The target is a DUF6884 domain-containing protein from Actinomycetes, and the sequence shown may be a single domain of it.

Target: MASPDLLLVTCVYEKADGPRAAKDLYVGPYFARLRRYVGRQAKPWFILSGEHGLVQPEEWMAPYDRALPDTPEWYQEAWGLWVTTRLRLLAGDLKGRVIEIHASRHYVAHVAPHLEEAGAVVEVPLADVPWDEHLNW

Starting 68-residue minibinder: MLSEAEKIVIKRVRKVMPKYKDKSDEEALAKAKELAASEGVDPGEPMRDPMRFLWAIEKAAKKEEAAQ

A model of the two together, with the target as the first chain:
Amino acid sequence: MASPDLLLVTCVYEKADGPRAAKDLYVGPYFARLRRYVGRQAKPWFILSGEHGLVQPEEWMAPYDRALPDTPEWYQEAWGLWVTTRLRLLAGDLKGRVIEIHASRHYVAHVAPHLEEAGAVVEVPLADVPWDEHLNW
Amino acid sequence: MLSEAEKIVIKRVRKVMPKYKDKSDEEALAKAKELAASEGVDPGEPMRDPMRFLWAIEKAAKKEEAAQ
Repeated sequence: MASPDLLLVTCVYEKADGPRAAKDLYVGPYFARLRRYVGRQAKPWFILSGEHGLVQPEEWMAPYDRALPDTPEWYQEAWGLWVTTRLRLLAGDLKGRVIEIHASRHYVAHVAPHLEEAGAVVEVPLADVPWDEHLNW
Repeated sequence: MLSEAEKIVIKRVRKVMPKYKDKSDEEALAKAKELAASEGVDPGEPMRDPMRFLWAIEKAAKKEEAAQ
């Protein structure tokens, strides 16, 4: 498997009580595990937020309750386009870039097609692993 | 000139406001800013947070249709 050029990680439902850097907003063992994993990669990484789209780890943000699967289809379509647009603005041209995604199938399904259309190679290392086993990863 | 985030916002206006389906991108964007402002969202630049902008458009458009 090719080394990624950048990583996208999912938000989780449980959030801390007040505004803080996005990397510190999501609580619980799954996000903590993702944080450790991306730290070992020494590559740029970004967070997939149901409320805001693509978020930089250092962005200051308040807790929110919007989970992407609970939104209308028109929102989810716009969300995927915005995530891809934001990523291009922050990271530059995506053509030929290897993007590793750690998120549920629903989030992946709404962003990966846009990333691929922009020319990226999308990899989802745990695609064949049930979501509850991701928590033990 | 017209960013991808502005295109997203314009597409939503055309969808929720049938009168704007055939209006220019400029006219649709101006309407989007008007709708966002009516919901207290900064109409300045949708690139900062277009997802909140889209929710404001949806809410405001429903109010305008209900008022008719």

The target site comprises helical residues W74, Y75, A78, W79, W82, T85, R86 and L89, strand residues H52 and G53, and loop residues E51, E59, W60, R66 and P72. All structures and effects on binding described here come from prediction, not from experiment. Mutations are always in the binder, and each round is built on, and compared with, the current lead, initially the starting design.

## Round 1

R12K + M51H scores far below the starting design. Originally, R12 in binder helix 1 rests on target W74, and M51 in helix 3 lies among target H52, Y75, A78, W79 and W82. The variant cannot be placed reliably. Polar histidine may suit that largely aromatic pocket poorly, but this round does not separate the mutations.

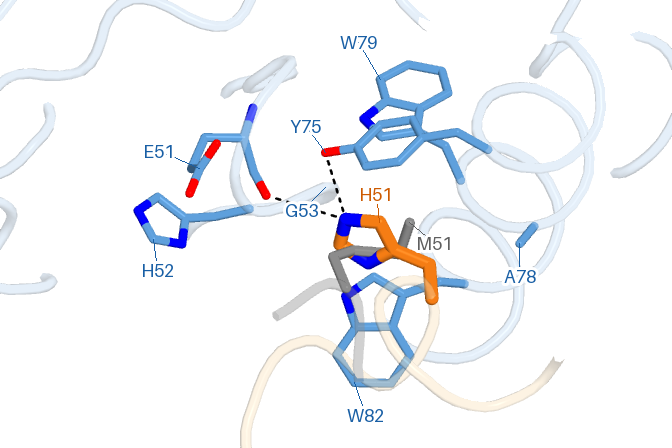
M51H near target H52, Y75, A78, W79 and W82, with the old side chain gray, the new one orange and target residues blue. These views use one predicted model apiece and draw its polar contacts as dashes; the discussion ignores those that don't recur across predictions.

## Round 2

L54K sharply decreases predicted affinity. Binder L54, in helix 3, sits against target W74, and with lysine the binding geometry becomes uncertain. The indole ring probably needs a compact, nonpolar partner here.

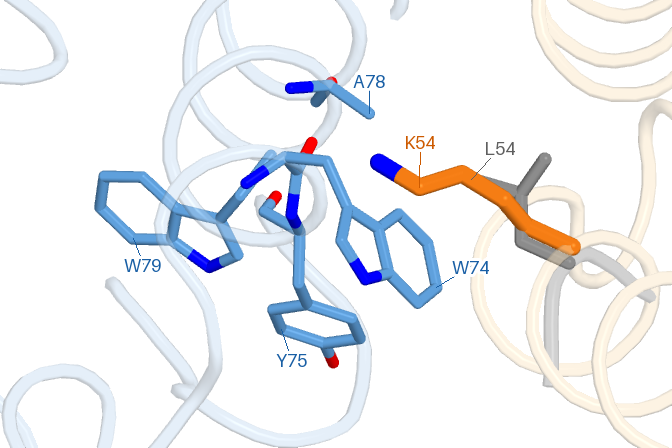
L54K, overlaid on the earlier pose, near target W74, Y75, A78 and W79.

## Round 3

D49E leaves predicted affinity essentially unchanged, and is not retained. Binder loop residue D49 hydrogen-bonds to target H52, whereas the longer glutamate contacts target W82 instead. That hydrogen bond therefore seems replaceable.

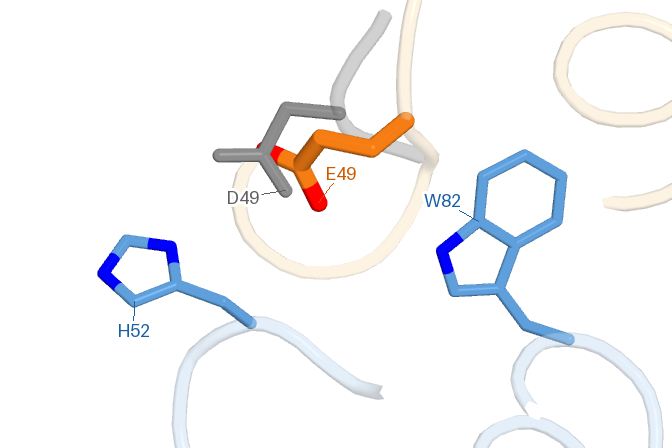
D49E with target H52 and W82.

## Round 4

L54W + E58L is predicted to destabilize the complex severely. Both original helix 3 residues contact target W74, and the variant has no dependable docking mode. Tryptophan may crowd the interface, although losing the glutamate could also matter.

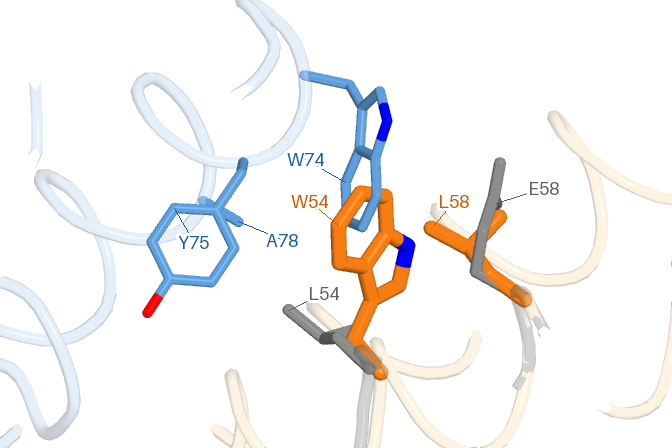
L54W + E58L, overlaid on the earlier pose, near target W74, Y75 and A78.

## Round 5

A5D scores below the current lead. Binder A5, in helix 1, touches target W82, and the variant's placement is uncertain. Aspartate plausibly adds bulk and a poorly solvated charge beside the ring.

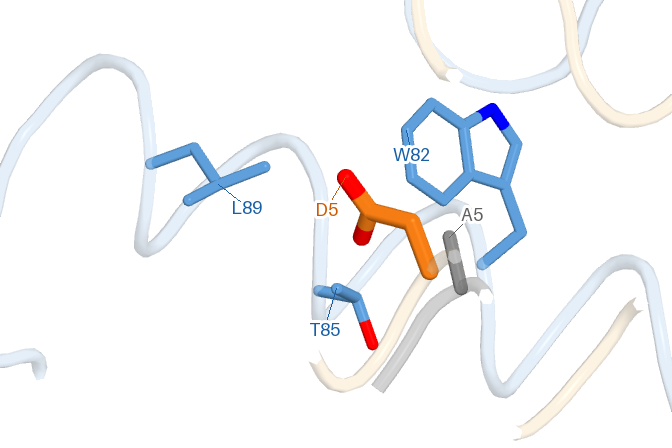
A5D with target W82, T85 and L89.

## Round 6

With L54H, predicted affinity decreases steeply. No well-defined interface replaces the one in which leucine meets target W74. Histidine is usually uncharged, so polarity or shape, and not just charge, appears to matter here.

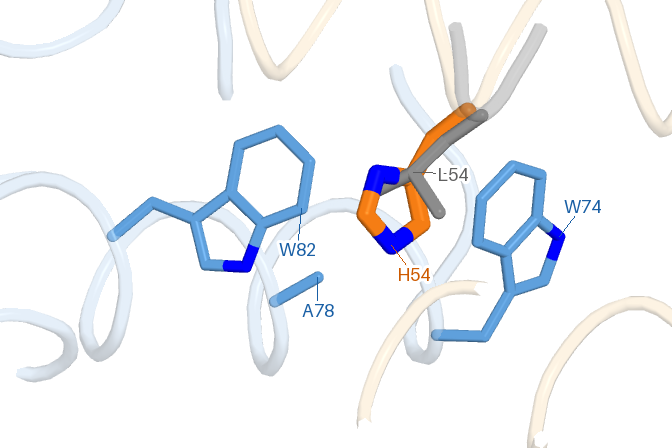
L54H with target W74, A78 and W82.

## Round 7

P46I increases predicted affinity and becomes the current lead. Neither proline nor isoleucine at this binder loop position makes persistent contact with the target, so contacts do not explain the gain. Removing proline's backbone constraint may let the loop settle differently.

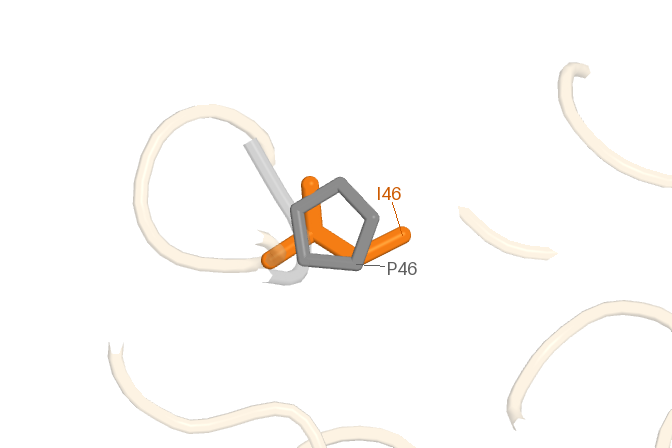
P46I, with no target residue near enough to draw.

## Round 8

M47E + P50L is predicted to stabilize the complex, and both mutations are kept. Binder loop residue M47 only grazes target W82, while E47 lies against it and forms a backbone hydrogen bond with it. L50, in helix 3, preserves proline's contact with the same tryptophan.

Elsewhere, binder R48 gains a hydrogen bond to the target W60 backbone, binder R52 forms a salt bridge with target E51, and binder I8 loses contact with target L81. The benefit cannot be assigned to either mutation alone.

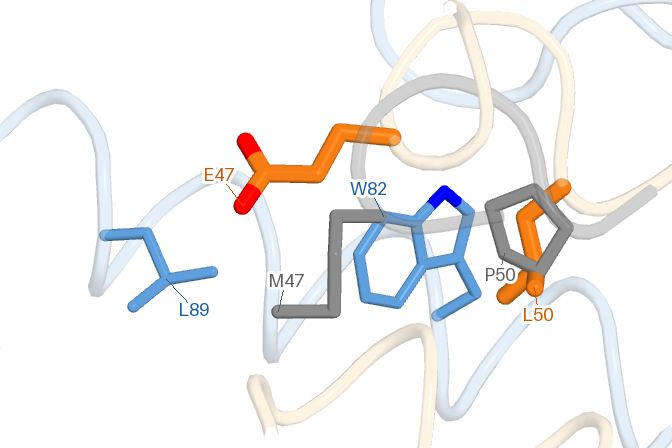
M47E + P50L with target W82 and L89.

## Round 9

D49N scores above the current lead and is carried forward. The hydrogen bond to target H52 fades to a marginal contact, while binder E47 gains a salt bridge with target R86. Since aspartate and glutamate performed alike at position 49, removing the negative charge may be what helps, perhaps by letting the loop shift.

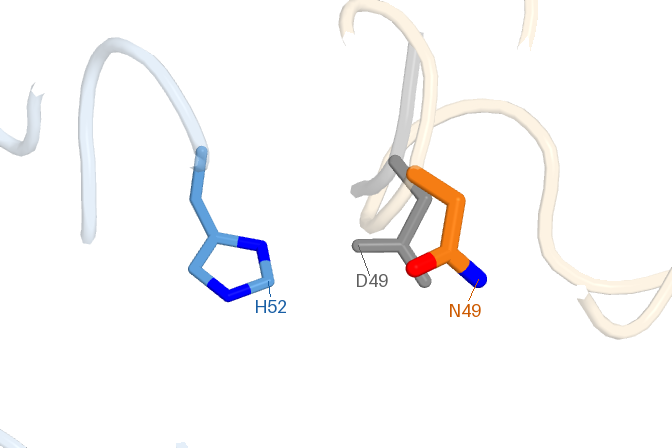
D49N with target H52.

## Round 10

E47N + E58W greatly decreases predicted affinity. In the current lead, E47 engages target W82 and R86, and E58 touches target W74; the variant's orientation is unresolved. Asparagine cannot form the salt bridge and tryptophan adds considerable bulk, so either could be responsible.

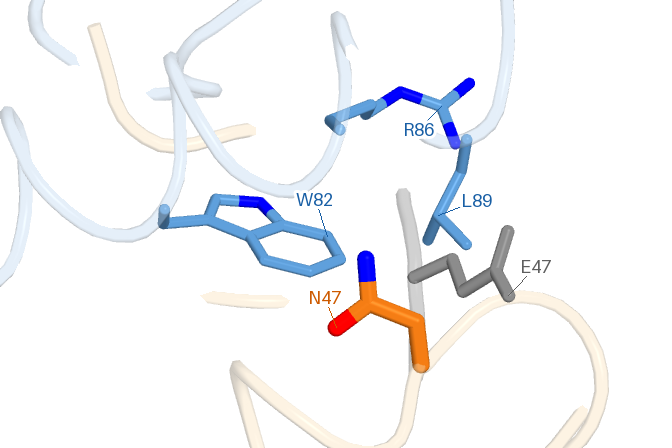
E47N, overlaid on the earlier pose, near target W82, R86 and L89.

## Round 11

M51R is predicted to destabilize the complex strongly. Methionine occupies the pocket formed by target Y75, A78, W79 and W82, and arginine yields no credible bound arrangement. As with the earlier histidine, burying a polar group there is probably costly.

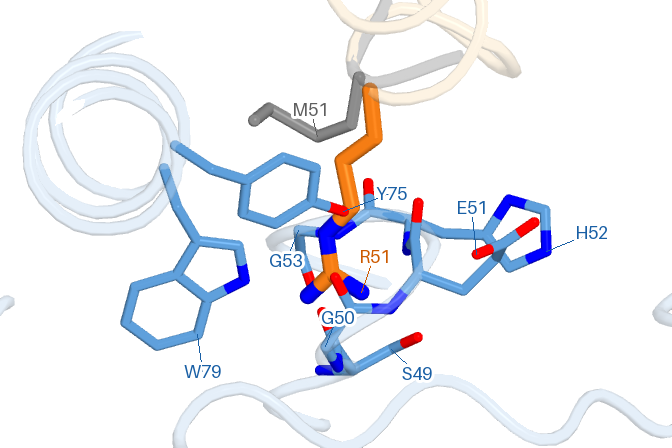
M51R, overlaid on the earlier pose, near target E51, H52, Y75 and W79.

## Round 12

V13L + R48K scores level with the current lead, and neither mutation is kept. Position 13, in binder helix 1, stays clear of the target. The backbone hydrogen bond between binder R48 and target H52 gives way to a glancing contact with lysine. Binder I8 now reaches target L81 and binder W55 reaches target T71, possibly offsetting that loss.

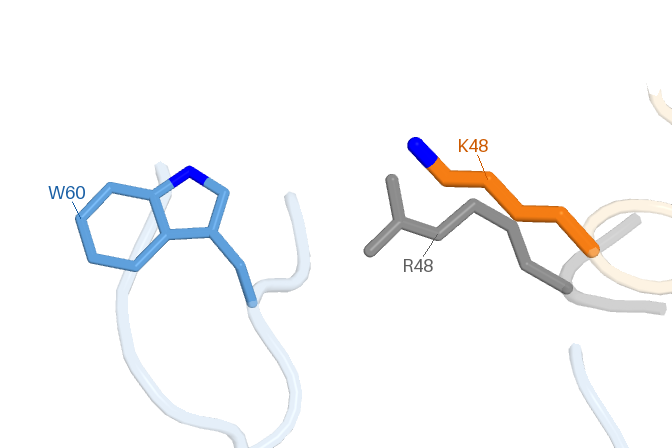
R48K with target W60.

## Round 13

For I8G + L50F, predicted affinity increases, and the pair enters the current lead. Glycine gives up the contact that I8, in helix 1, makes with target W82, while F50 maintains leucine's. An aromatic ring may complement the indole better, and glycine may make room for it, but neither mutation is tested alone.

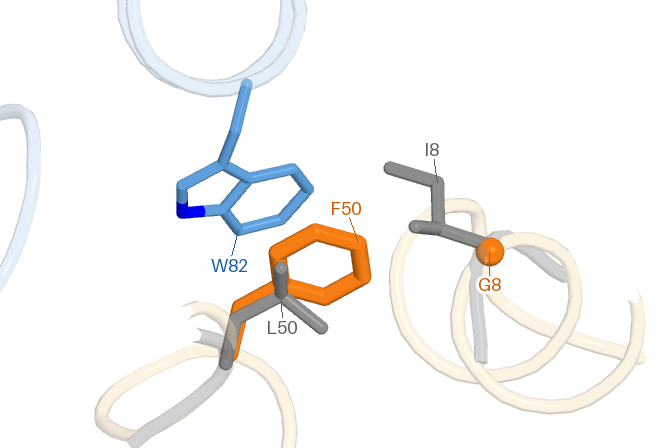
I8G + L50F with target W82.

## Round 14

R52L scores far below the current lead. Binder R52, in helix 3, lies against target E51 and H52 and forms a salt bridge with the glutamate. With leucine, the complex is poorly defined, suggesting that this polar patch needs a long, positively charged partner.

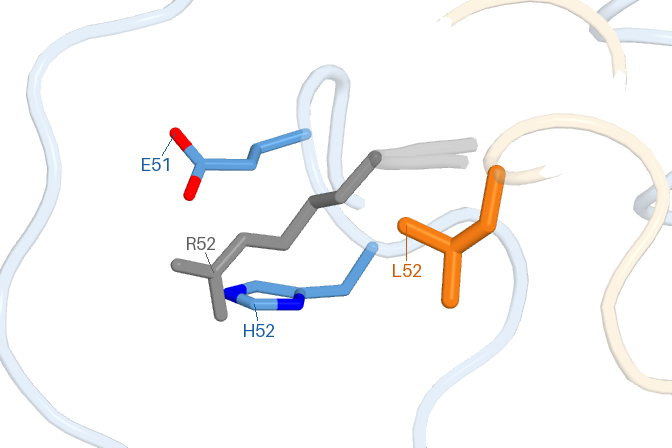
R52L with target E51 and H52.

## Round 15

R12K has little effect on predicted affinity and is not adopted. Lysine rests on target W74 as arginine does, and binder R48 gains a backbone hydrogen bond to target H52. This tolerance points to M51H as the likelier cause of the loss in round 1, although the background has since changed.

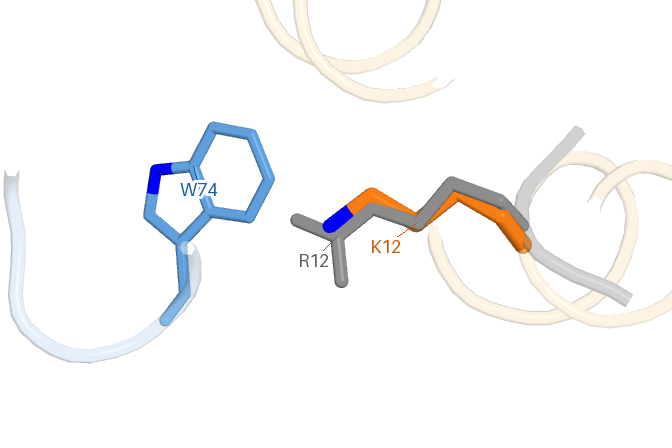
R12K with target W74.

## Round 16

E47K + L54R is predicted to destabilize the complex markedly, and no trustworthy pose emerges. Lysine replaces the acidic partner of target R86 with a like charge, while arginine replaces the leucine against target W74. Both are plausible liabilities, the latter consistent with L54K.

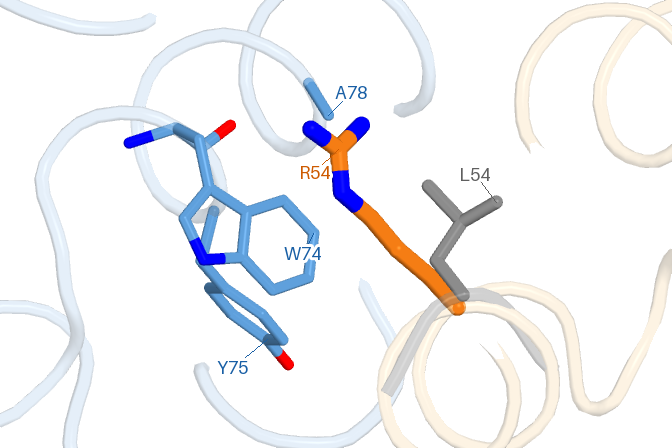
L54R, overlaid on the earlier pose, near target W74, Y75 and A78.

## Round 17

F50K causes a large decrease in predicted affinity. Phenylalanine lies against target W82, whereas the lysine variant cannot be docked with confidence. Proline, leucine and phenylalanine are all accommodated at this position, suggesting a need for nonpolar surface.

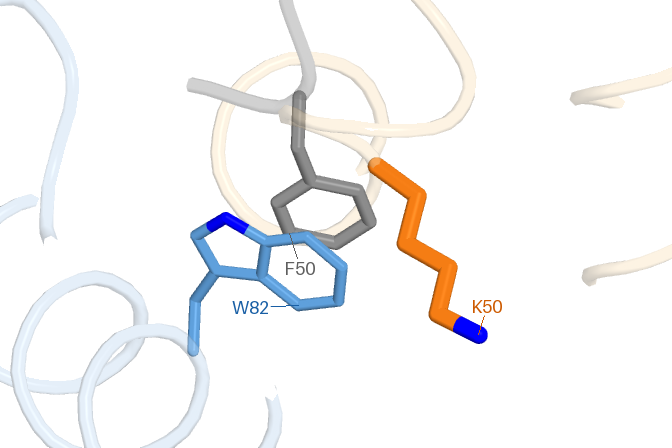
F50K, overlaid on the earlier pose, near target W82.

## Round 18

E47L + F50L scores far below the current lead. Both original residues contact target W82, E47 also pairs with target R86, and the variant's interface is indeterminate. Leucine was acceptable at position 50 earlier, which casts suspicion on the lost salt bridge. However, binder I8 was present then, so the smaller side chain may now matter too.

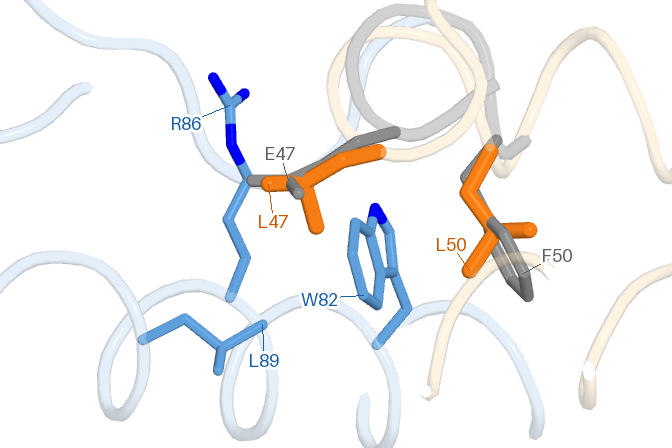
E47L + F50L with target W82, R86 and L89.

## Final design and target preferences

The best design is that of round 13, which carries I8G + P46I + M47E + D49N + P50F. It scores far above the starting design, and its interface is predicted with confidence.

Final sequence: MLSEAEKGVIKRVRKVMPKYKDKSDEEALAKAKELAASEGVDPGEIERNFMRFLWAIEKAAKKEEAAQ

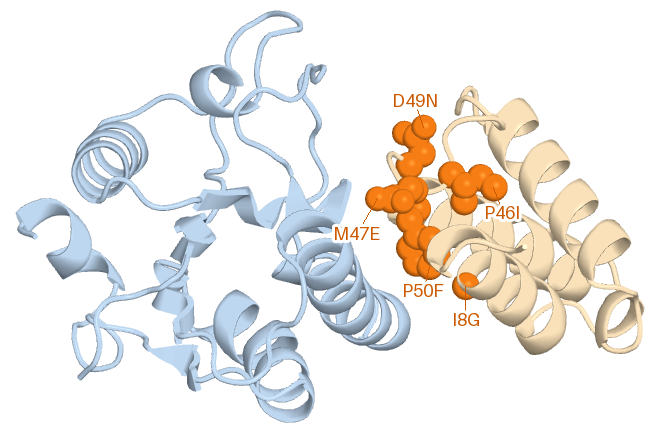
The final complex, with the target pale blue, the binder pale orange and side chains that differ from the start as orange spheres.

The predictions favor a nonpolar core against the target's aromatic face: binder M51 in the pocket of target Y75, A78, W79 and W82, binder L54 against target W74, and binder F50 and the small A5 against target W82. Binder R12 or K12 also suits target W74. Binder W55, beside target R66, P72 and Y75, and binder E4, beside target T85 and L89, extend the interface but are never varied.

Around this core, the predictions favor complementary charges, with binder R52 facing target E51 and binder E47 facing target R86, though position 47 is only ever changed alongside another. Binder R48 pairs with target E59 but appears more tolerant. In the same loop, neutral asparagine is preferred to an acid at 49, and isoleucine to proline at 46.

The changes to avoid are charged or polar side chains at binder positions 50, 51 and 54, aspartate at 5, and loss of the arginine at 52. Removing the acid at 47, replacing E58 or putting tryptophan at 54 also looks unfavorable, on the weaker evidence of paired mutations.